# A nanobody against a Haloprofundus PadR protein

The target is the transcription regulator PadR N-terminal domain-containing protein from Haloprofundus.

Target sequence: MRRNNRQTNESCVVPPEAATAITPLTGFQRDTLCVVAALDDAAPTGVVIAQTLGDIYEEEITSGRVYQNLRTLVEADLLEKRPIDGRTNAYTVTESSCDGLRAYAAWTEACVEAVGEPHPLFAI

Starting nanobody (numbered sequentially, not by an antibody scheme): DVQLQASGGGSVQAGGSLRLSCVASQNLSRVATVGWYRQVPGSQRERVALILAGVLFYAGSVEGRFTISRDNAKNSIYLQMNNLKPEDSAVYYCRALIDQPYWGQGTQVTVSS

All structures and effects described here are a model's predictions, plausible but not verified by measurement.

1. What do L50F and I98V do to the starting design, our first reference? Binder Leu50, in CDR2, rests against target Asp55, while Ile98, in CDR3, grazes target Val48. Result: The pair is predicted to be advantageous and becomes the reference. Both new residues keep the same partners. The larger ring may cover the target helix better, but neither mutation is tested alone.

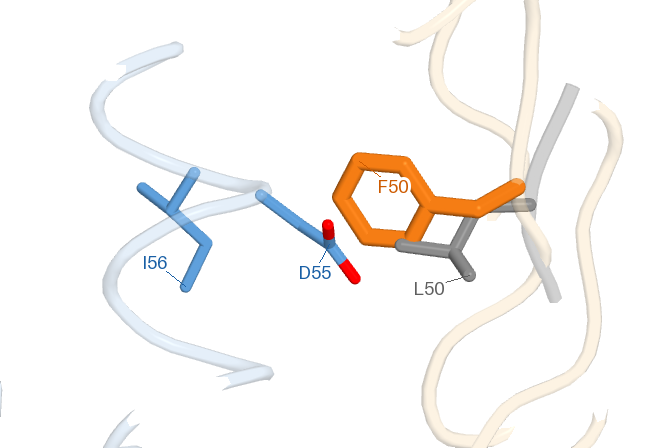
L50F beside target Asp55 and Ile56, with the old side chain gray, the new one orange and target residues blue. These views use one predicted model apiece and draw its polar contacts as dashes; a bond that most other predictions lack is treated as absent in the text.

2. How does a candidate with F50I and L97Y compare? Binder Phe50 lies on target Asp55, and Leu97, in CDR3, on target Val48 and Gln51. Result: It is predicted to be severely damaging and is dropped. The model finds no reliable binding arrangement, so no contacts can show which mutation is responsible.

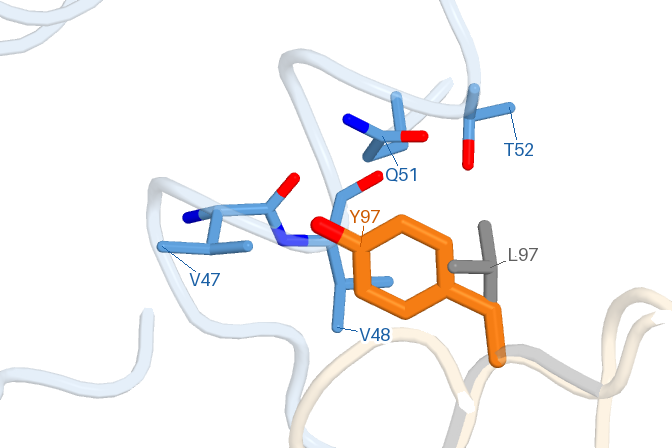
L97Y laid onto the reference's pose, with target Val47, Val48, Gln51 and Thr52.

3. What follows from F50L, L52V and L97F? Binder Phe50 meets target Asp55, Leu52 in CDR2 meets target Leu39 and Thr52, and Leu97 meets target Val48 and Gln51. Result: Computed binding goes down sharply, with no dependable placement, and the reference stays. The starting design accommodated Leu50, so the shorter Val52 and bulkier Phe97 are likelier causes.

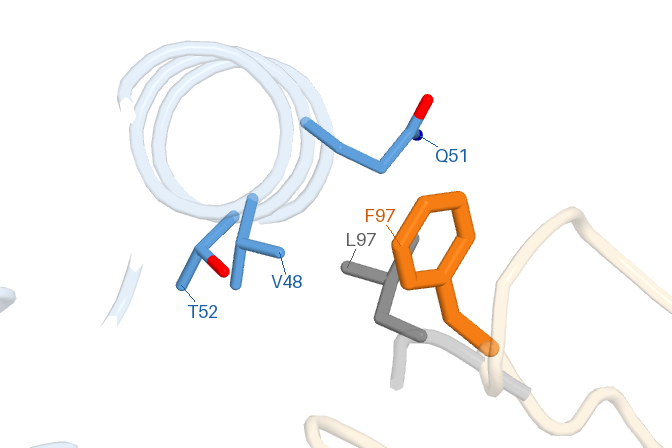
L97F with target Val48, Gln51 and Thr52.

4. What about V31A, L52F and G54R? Binder Leu52 touches target Leu39 and Thr52, whereas Val31 (CDR1) and Gly54 (CDR2) have no lasting target contact. Result: Computed binding goes up, and all three are carried forward. Phe52 reaches target Val35, Ala38, Leu39, Thr52 and Ile56, and binder Thr33 gains a hydrogen bond to target Asp55. Ala31 and Arg54 make no lasting contact. A ring filling this largely hydrophobic patch is a plausible explanation, though it is not isolated.

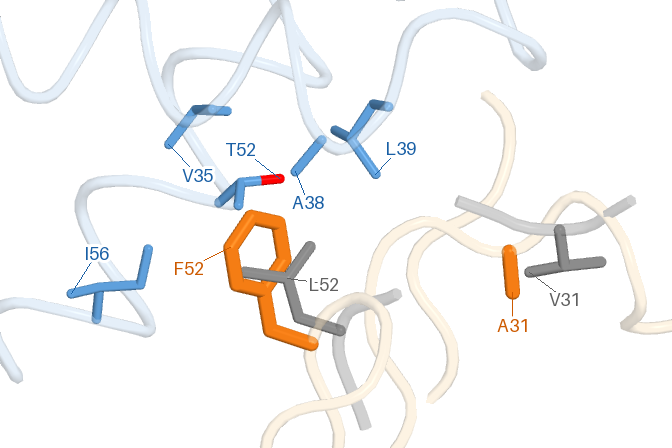
L52F and V31A with target Val35, Ala38, Leu39, Thr52 and Ile56.

5. Where do F50Y, F52P and L97Q lead? Binder Phe50 covers target Asp55 and Ile56, Phe52 fills the hydrophobic patch, and Leu97 leans on target Gln51. Result: The set is computed to be highly unfavorable and is discarded. No trustworthy complex emerges. Proline lacks the ring's reach and the other two add polarity, so several losses may combine.

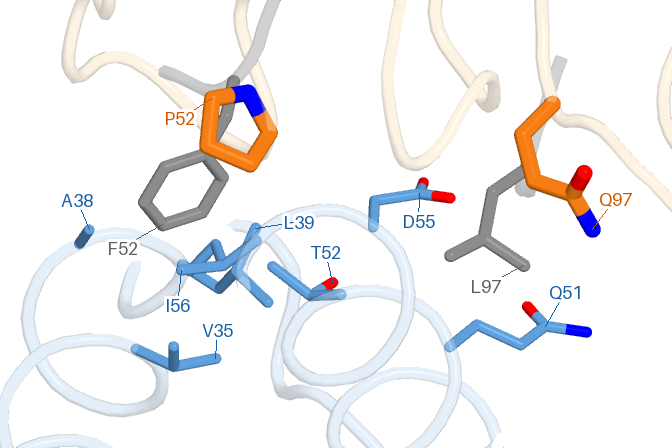
F52P and L97Q with target Val35, Ala38, Leu39, Gln51, Thr52, Asp55 and Ile56.

6. What is the effect of R30I, L97S and P101Q? Binder Arg30, in CDR1, brushes target Asp41 and Ala42. Leu97 rests on target Gln51, which Pro101 of CDR3 just reaches. Result: The candidate is predicted to be damaging and is not kept. Ile30 settles on target Ala42, Ser97 hydrogen-bonds to target Gln51 and Asp55, and Gln101 stays peripheral. Binder Thr33 gains packing against target Asp55, but Phe50 loses it, and Ala32 leaves target Leu39. The new hydrogen bonds may not repay the lost packing.

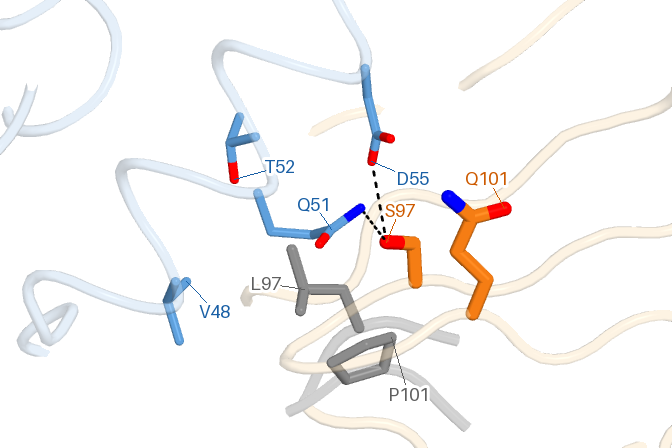
L97S and P101Q with target Val48, Gln51, Thr52 and Asp55.

7. How do A32G and P101L fare? Binder Ala32, in CDR1, sits against target Leu39, and Pro101 skims target Gln51. Result: Computed binding goes down, leaving the reference in place. Gly32 hardly reaches target Leu39, and Leu101 adds no contact. Losing a methyl group may cost packing, and both mutations could loosen their loops.

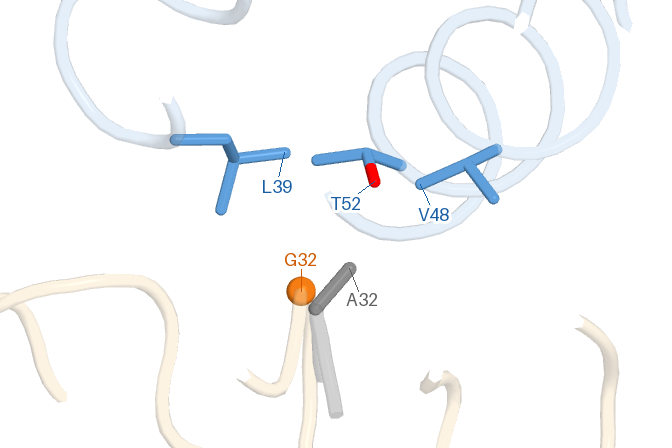
A32G with target Leu39, Val48 and Thr52.

8. What does V34L do alone? Binder Val34, in CDR1, has no persistent contact with the target. Result: It is computed to be favorable and joins the reference. Leu34 makes no such contact either, so the interface does not explain the gain. Better packing within the nanobody is one possibility.

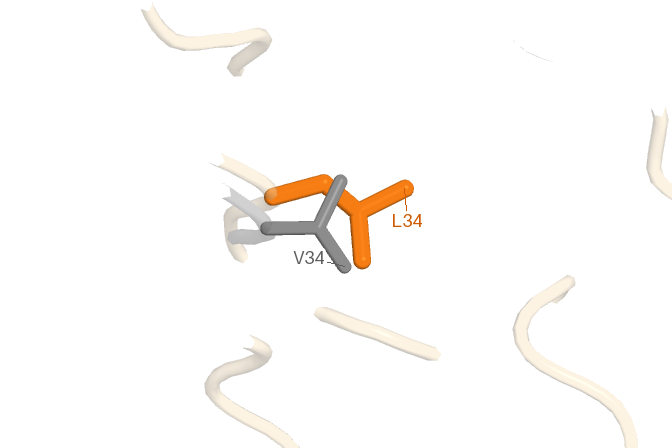
V34L, with no target residue near enough to be drawn.

9. What happens with R30D, A32R and A53V? Binder Arg30 grazes target Ala42, Ala32 touches target Leu39, and Ala53, in CDR2, brushes target Ala38. Result: A large drop in computed binding rules this candidate out. Val53 sits more firmly on target Ala38, but Asp30 has no steady partner, and Arg32 trades target Leu39 for Val48. A long, charged side chain probably fits poorly where alanine sat.

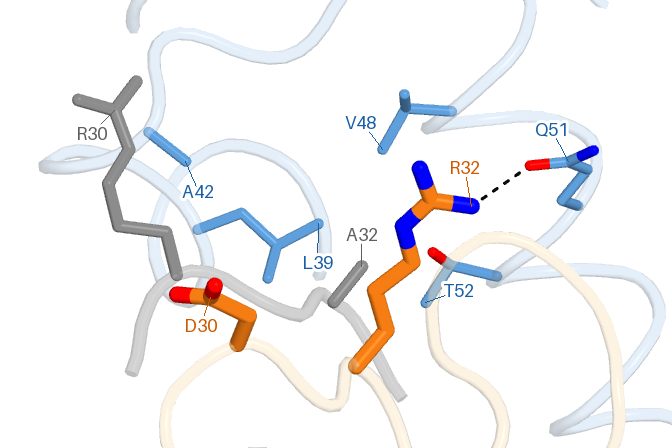
A32R and R30D with target Leu39, Ala42, Val48, Gln51 and Thr52.

10. How does the design respond to T33N, R95Y and V98E? Binder Thr33, in CDR1, lies against target Thr52 and Asp55 and hydrogen-bonds to the latter. Arg95, in CDR3, forms a salt bridge with that aspartate, and Val98 skims target Val48. Result: The combination is predicted to be strongly damaging and is rejected. Asn33 hydrogen-bonds to target Thr52 instead, and Glu98 remains marginal. Binder Tyr95 and Tyr37 hydrogen-bond to target Asp55, while Ala53 and Leu97 gain packing on target Ala38 and Val48, respectively. These contacts seem a poor substitute for the salt bridge and threonine's fit.

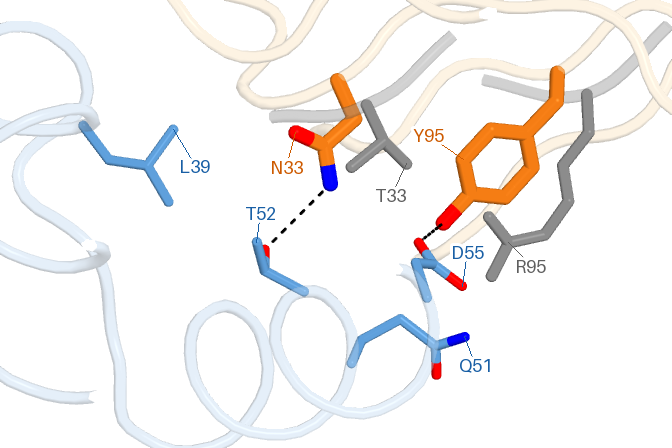
T33N and R95Y with target Leu39, Gln51, Thr52 and Asp55.

11. What comes of A32V and V98Y? Binder Ala32 contacts target Leu39, and Val98 lightly touches target Val48. Result: The pair is computed to be unfavorable, so the reference holds. Val32 meets both target Leu39 and Val48, while Tyr98 only grazes the latter. The contacts do not explain the decline, though a branched residue may crowd position 32.

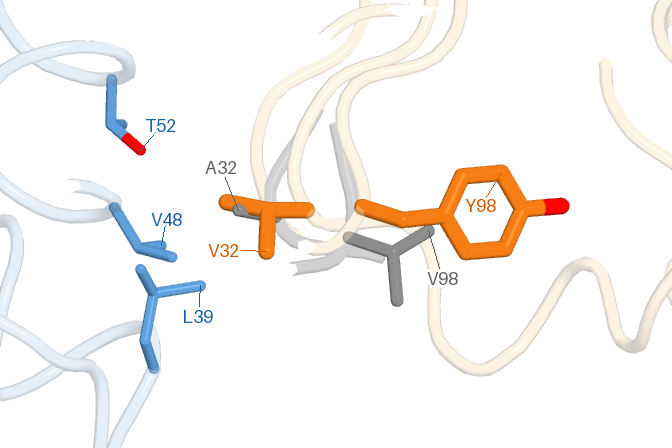
A32V and V98Y with target Leu39, Val48 and Thr52.

12. What is predicted for T33M, F52R and L97I? Binder Thr33 hydrogen-bonds to target Asp55, Phe52 occupies the hydrophobic patch, and Leu97 rests on target Gln51 and Thr52. Result: Computed binding goes down steeply, and none is retained. The model cannot place the nanobody with confidence. Methionine lacks threonine's hydroxyl, and arginine brings charge to a nonpolar surface, so either could contribute.

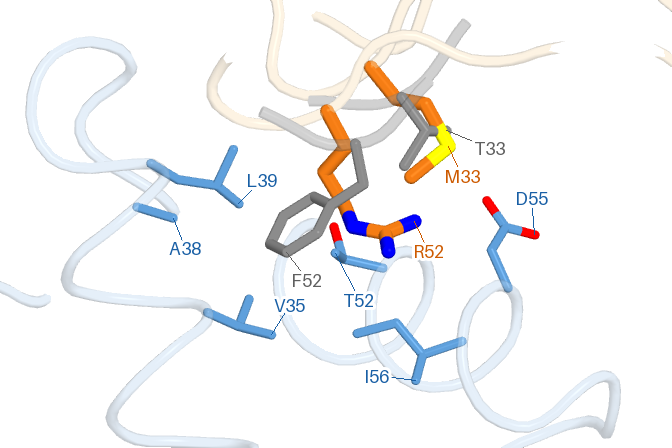
F52R and T33M with target Val35, Ala38, Leu39, Thr52, Asp55 and Ile56.

13. What changes with T33S and D99S? Binder Thr33 fits against target Thr52 and Asp55, hydrogen-bonding to the aspartate, while Asp99, in CDR3, brushes target Val47 and Val48. Result: This candidate is computed to be very unfavorable and is set aside. Ser33 scarcely reaches target Asp55, although binder Tyr37 gains a hydrogen bond to it, and Ser99 skims target Thr45 and Val48. Threonine's methyl group may both supply packing and orient the hydroxyl, but D99S could share the blame.

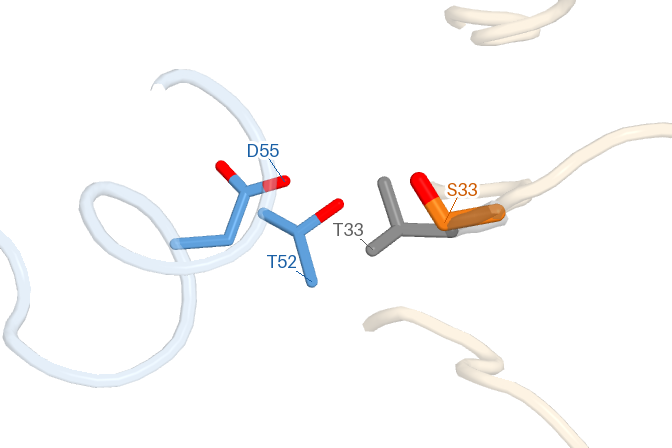
T33S with target Thr52 and Asp55.

14. How do R30L and F57D affect the design? Binder Arg30 just reaches target Ala42, and Phe57, in CDR2, has no steady target partner. Result: Together they are predicted to be advantageous, giving a new reference. Leu30 nestles against target Asp41 and Ala42, while Asp57 lies near the like-charged target Glu58. The added packing may outweigh that repulsion, although the two effects are not separated.

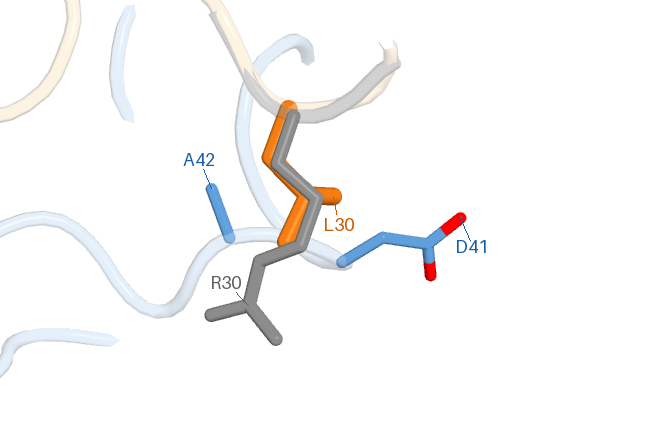
R30L with target Asp41 and Ala42.

15. What do A32Y and L97S bring? Binder Ala32 touches target Leu39, and Leu97 covers target Gln51 and Thr52. Result: They are predicted to be heavily damaging and are left behind. Tyr32 contacts target Leu39 and Val48, Ser97 hydrogen-bonds to target Asp55, and binder Ala53 gains target Ala38. However, leucine's packing at 97 disappears, and binder Leu30 leaves target Ala42, perhaps because the tyrosine displaces CDR1.

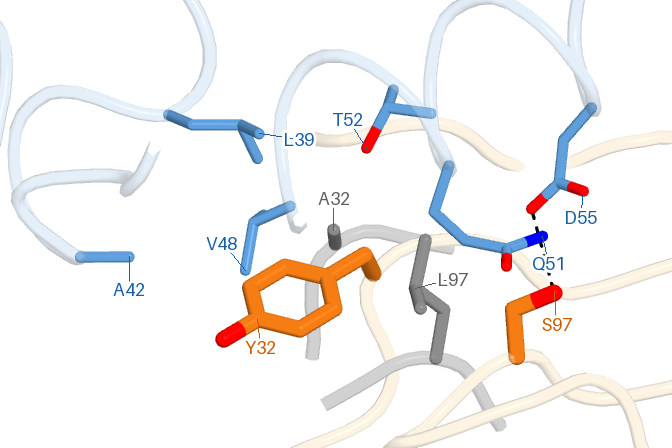
A32Y and L97S with target Leu39, Ala42, Val48, Gln51, Thr52 and Asp55.

16. How do F52Y and L97I compare with the reference? Binder Phe52 spans the hydrophobic patch, and Leu97 lies on target Gln51 and Thr52. Result: Computed binding goes down markedly, and neither is adopted. Tyr52 keeps only target Ala38 and Ile56, and Ile97 trades target Thr52 for Val48. Binder Ala53 gains target Ala38 and Arg95 hydrogen-bonds to target Gln51, but Leu30 and Thr33 lose packing on target Ala42 and Asp55, respectively. The added hydroxyl may keep the ring from seating fully.

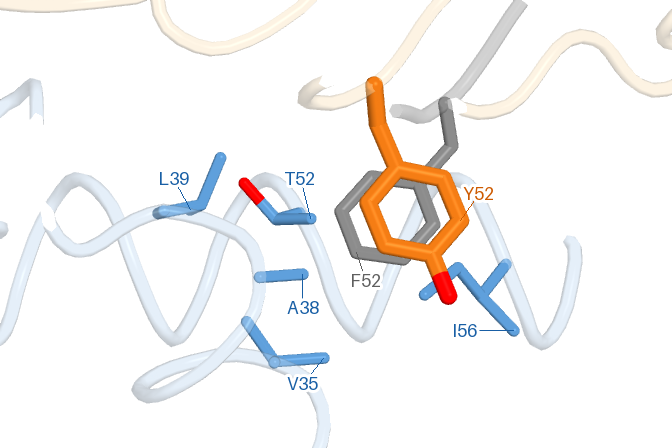
F52Y with target Val35, Ala38, Leu39, Thr52 and Ile56.

17. What does R95P do by itself? Binder Arg95 forms a salt bridge with target Asp55. Result: It is computed to be deeply unfavorable, with no credible docked structure, so arginine stays. Lost charge pairing would fit both this outcome and that of the Tyr95 candidate, though proline may also distort the backbone.

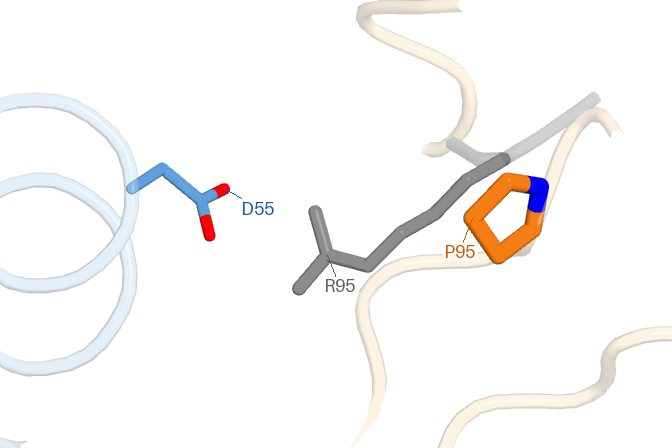
R95P laid onto the reference's pose, with target Asp55.

18. What is the outcome of L97H and V98L? Binder Leu97 contacts target Gln51 and Thr52, and Val98 grazes target Val48. Result: The pair is predicted to be seriously damaging, and the reference is unchanged. His97 meets target Gln51 and Asp55, hydrogen-bonding to the latter, and Leu98 brushes target Gln51. The nanobody shifts, and its Ala32 leaves target Leu39. The new polar contact may come at the expense of the wider fit.

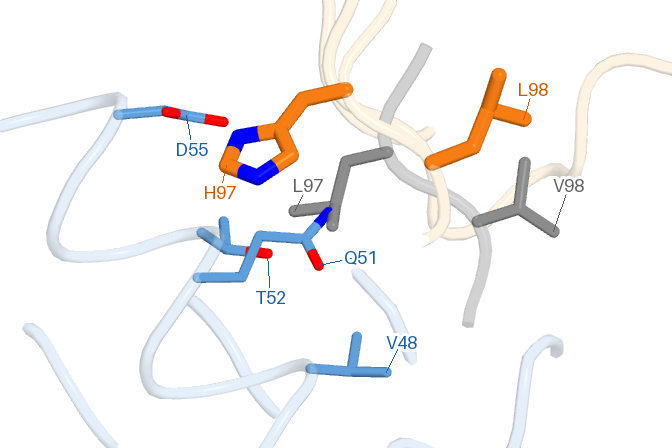
L97H and V98L with target Val48, Gln51, Thr52 and Asp55.

The best design is candidate 14, carrying R30L, V31A, V34L, L50F, L52F, G54R, F57D and I98V. Its interface is modelled with confidence, and its predicted binding is far better than that of the start.

Final sequence: DVQLQASGGGSVQAGGSLRLSCVASQNLSLAATLGWYRQVPGSQRERVAFIFARVLDYAGSVEGRFTISRDNAKNSIYLQMNNLKPEDSAVYYCRALVDQPYWGQGTQVTVSS

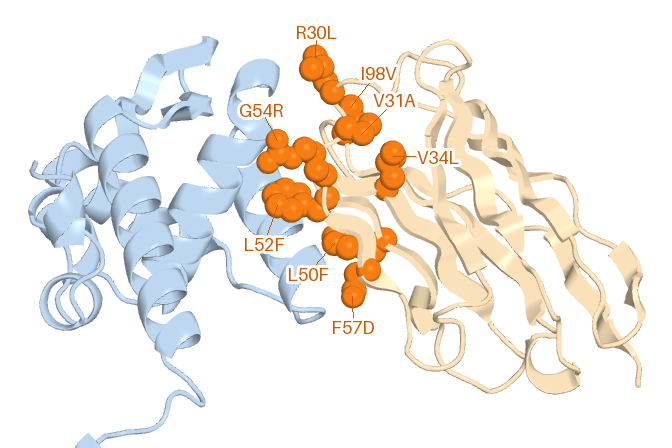
The final complex, with the target pale blue, the binder pale orange and side chains that differ from the start as orange spheres.

The predictions favor a binder that combines close nonpolar packing with polar partners for target Asp55. Around that aspartate, they favor a positive arginine at binder position 95, threonine at 33 for its hydrogen bond and fit, and phenylalanine at 50, which also covers target Ile56. Framework Arg47, never varied, hydrogen-bonds to the backbone of target Asp55 and forms a salt bridge with target Glu58.

For packing, they favor phenylalanine at binder position 52, against target Val35, Ala38, Leu39, Thr52 and Ile56. They also favor a small alanine at 32 against target Leu39, leucine at 97 over target Gln51 and Thr52, and leucine at 30 beside target Asp41 and Ala42. Away from the interface, binder Leu34 is the only gain shown by a single mutation.

The changes to avoid are removing the charge at binder position 95, replacing Thr33, shrinking or enlarging Ala32, putting a smaller or more polar residue at 52, and trading Leu97 for a ring, an isoleucine or a hydrogen-bonding side chain. Most were tried only alongside other mutations, so these individual preferences remain inferences.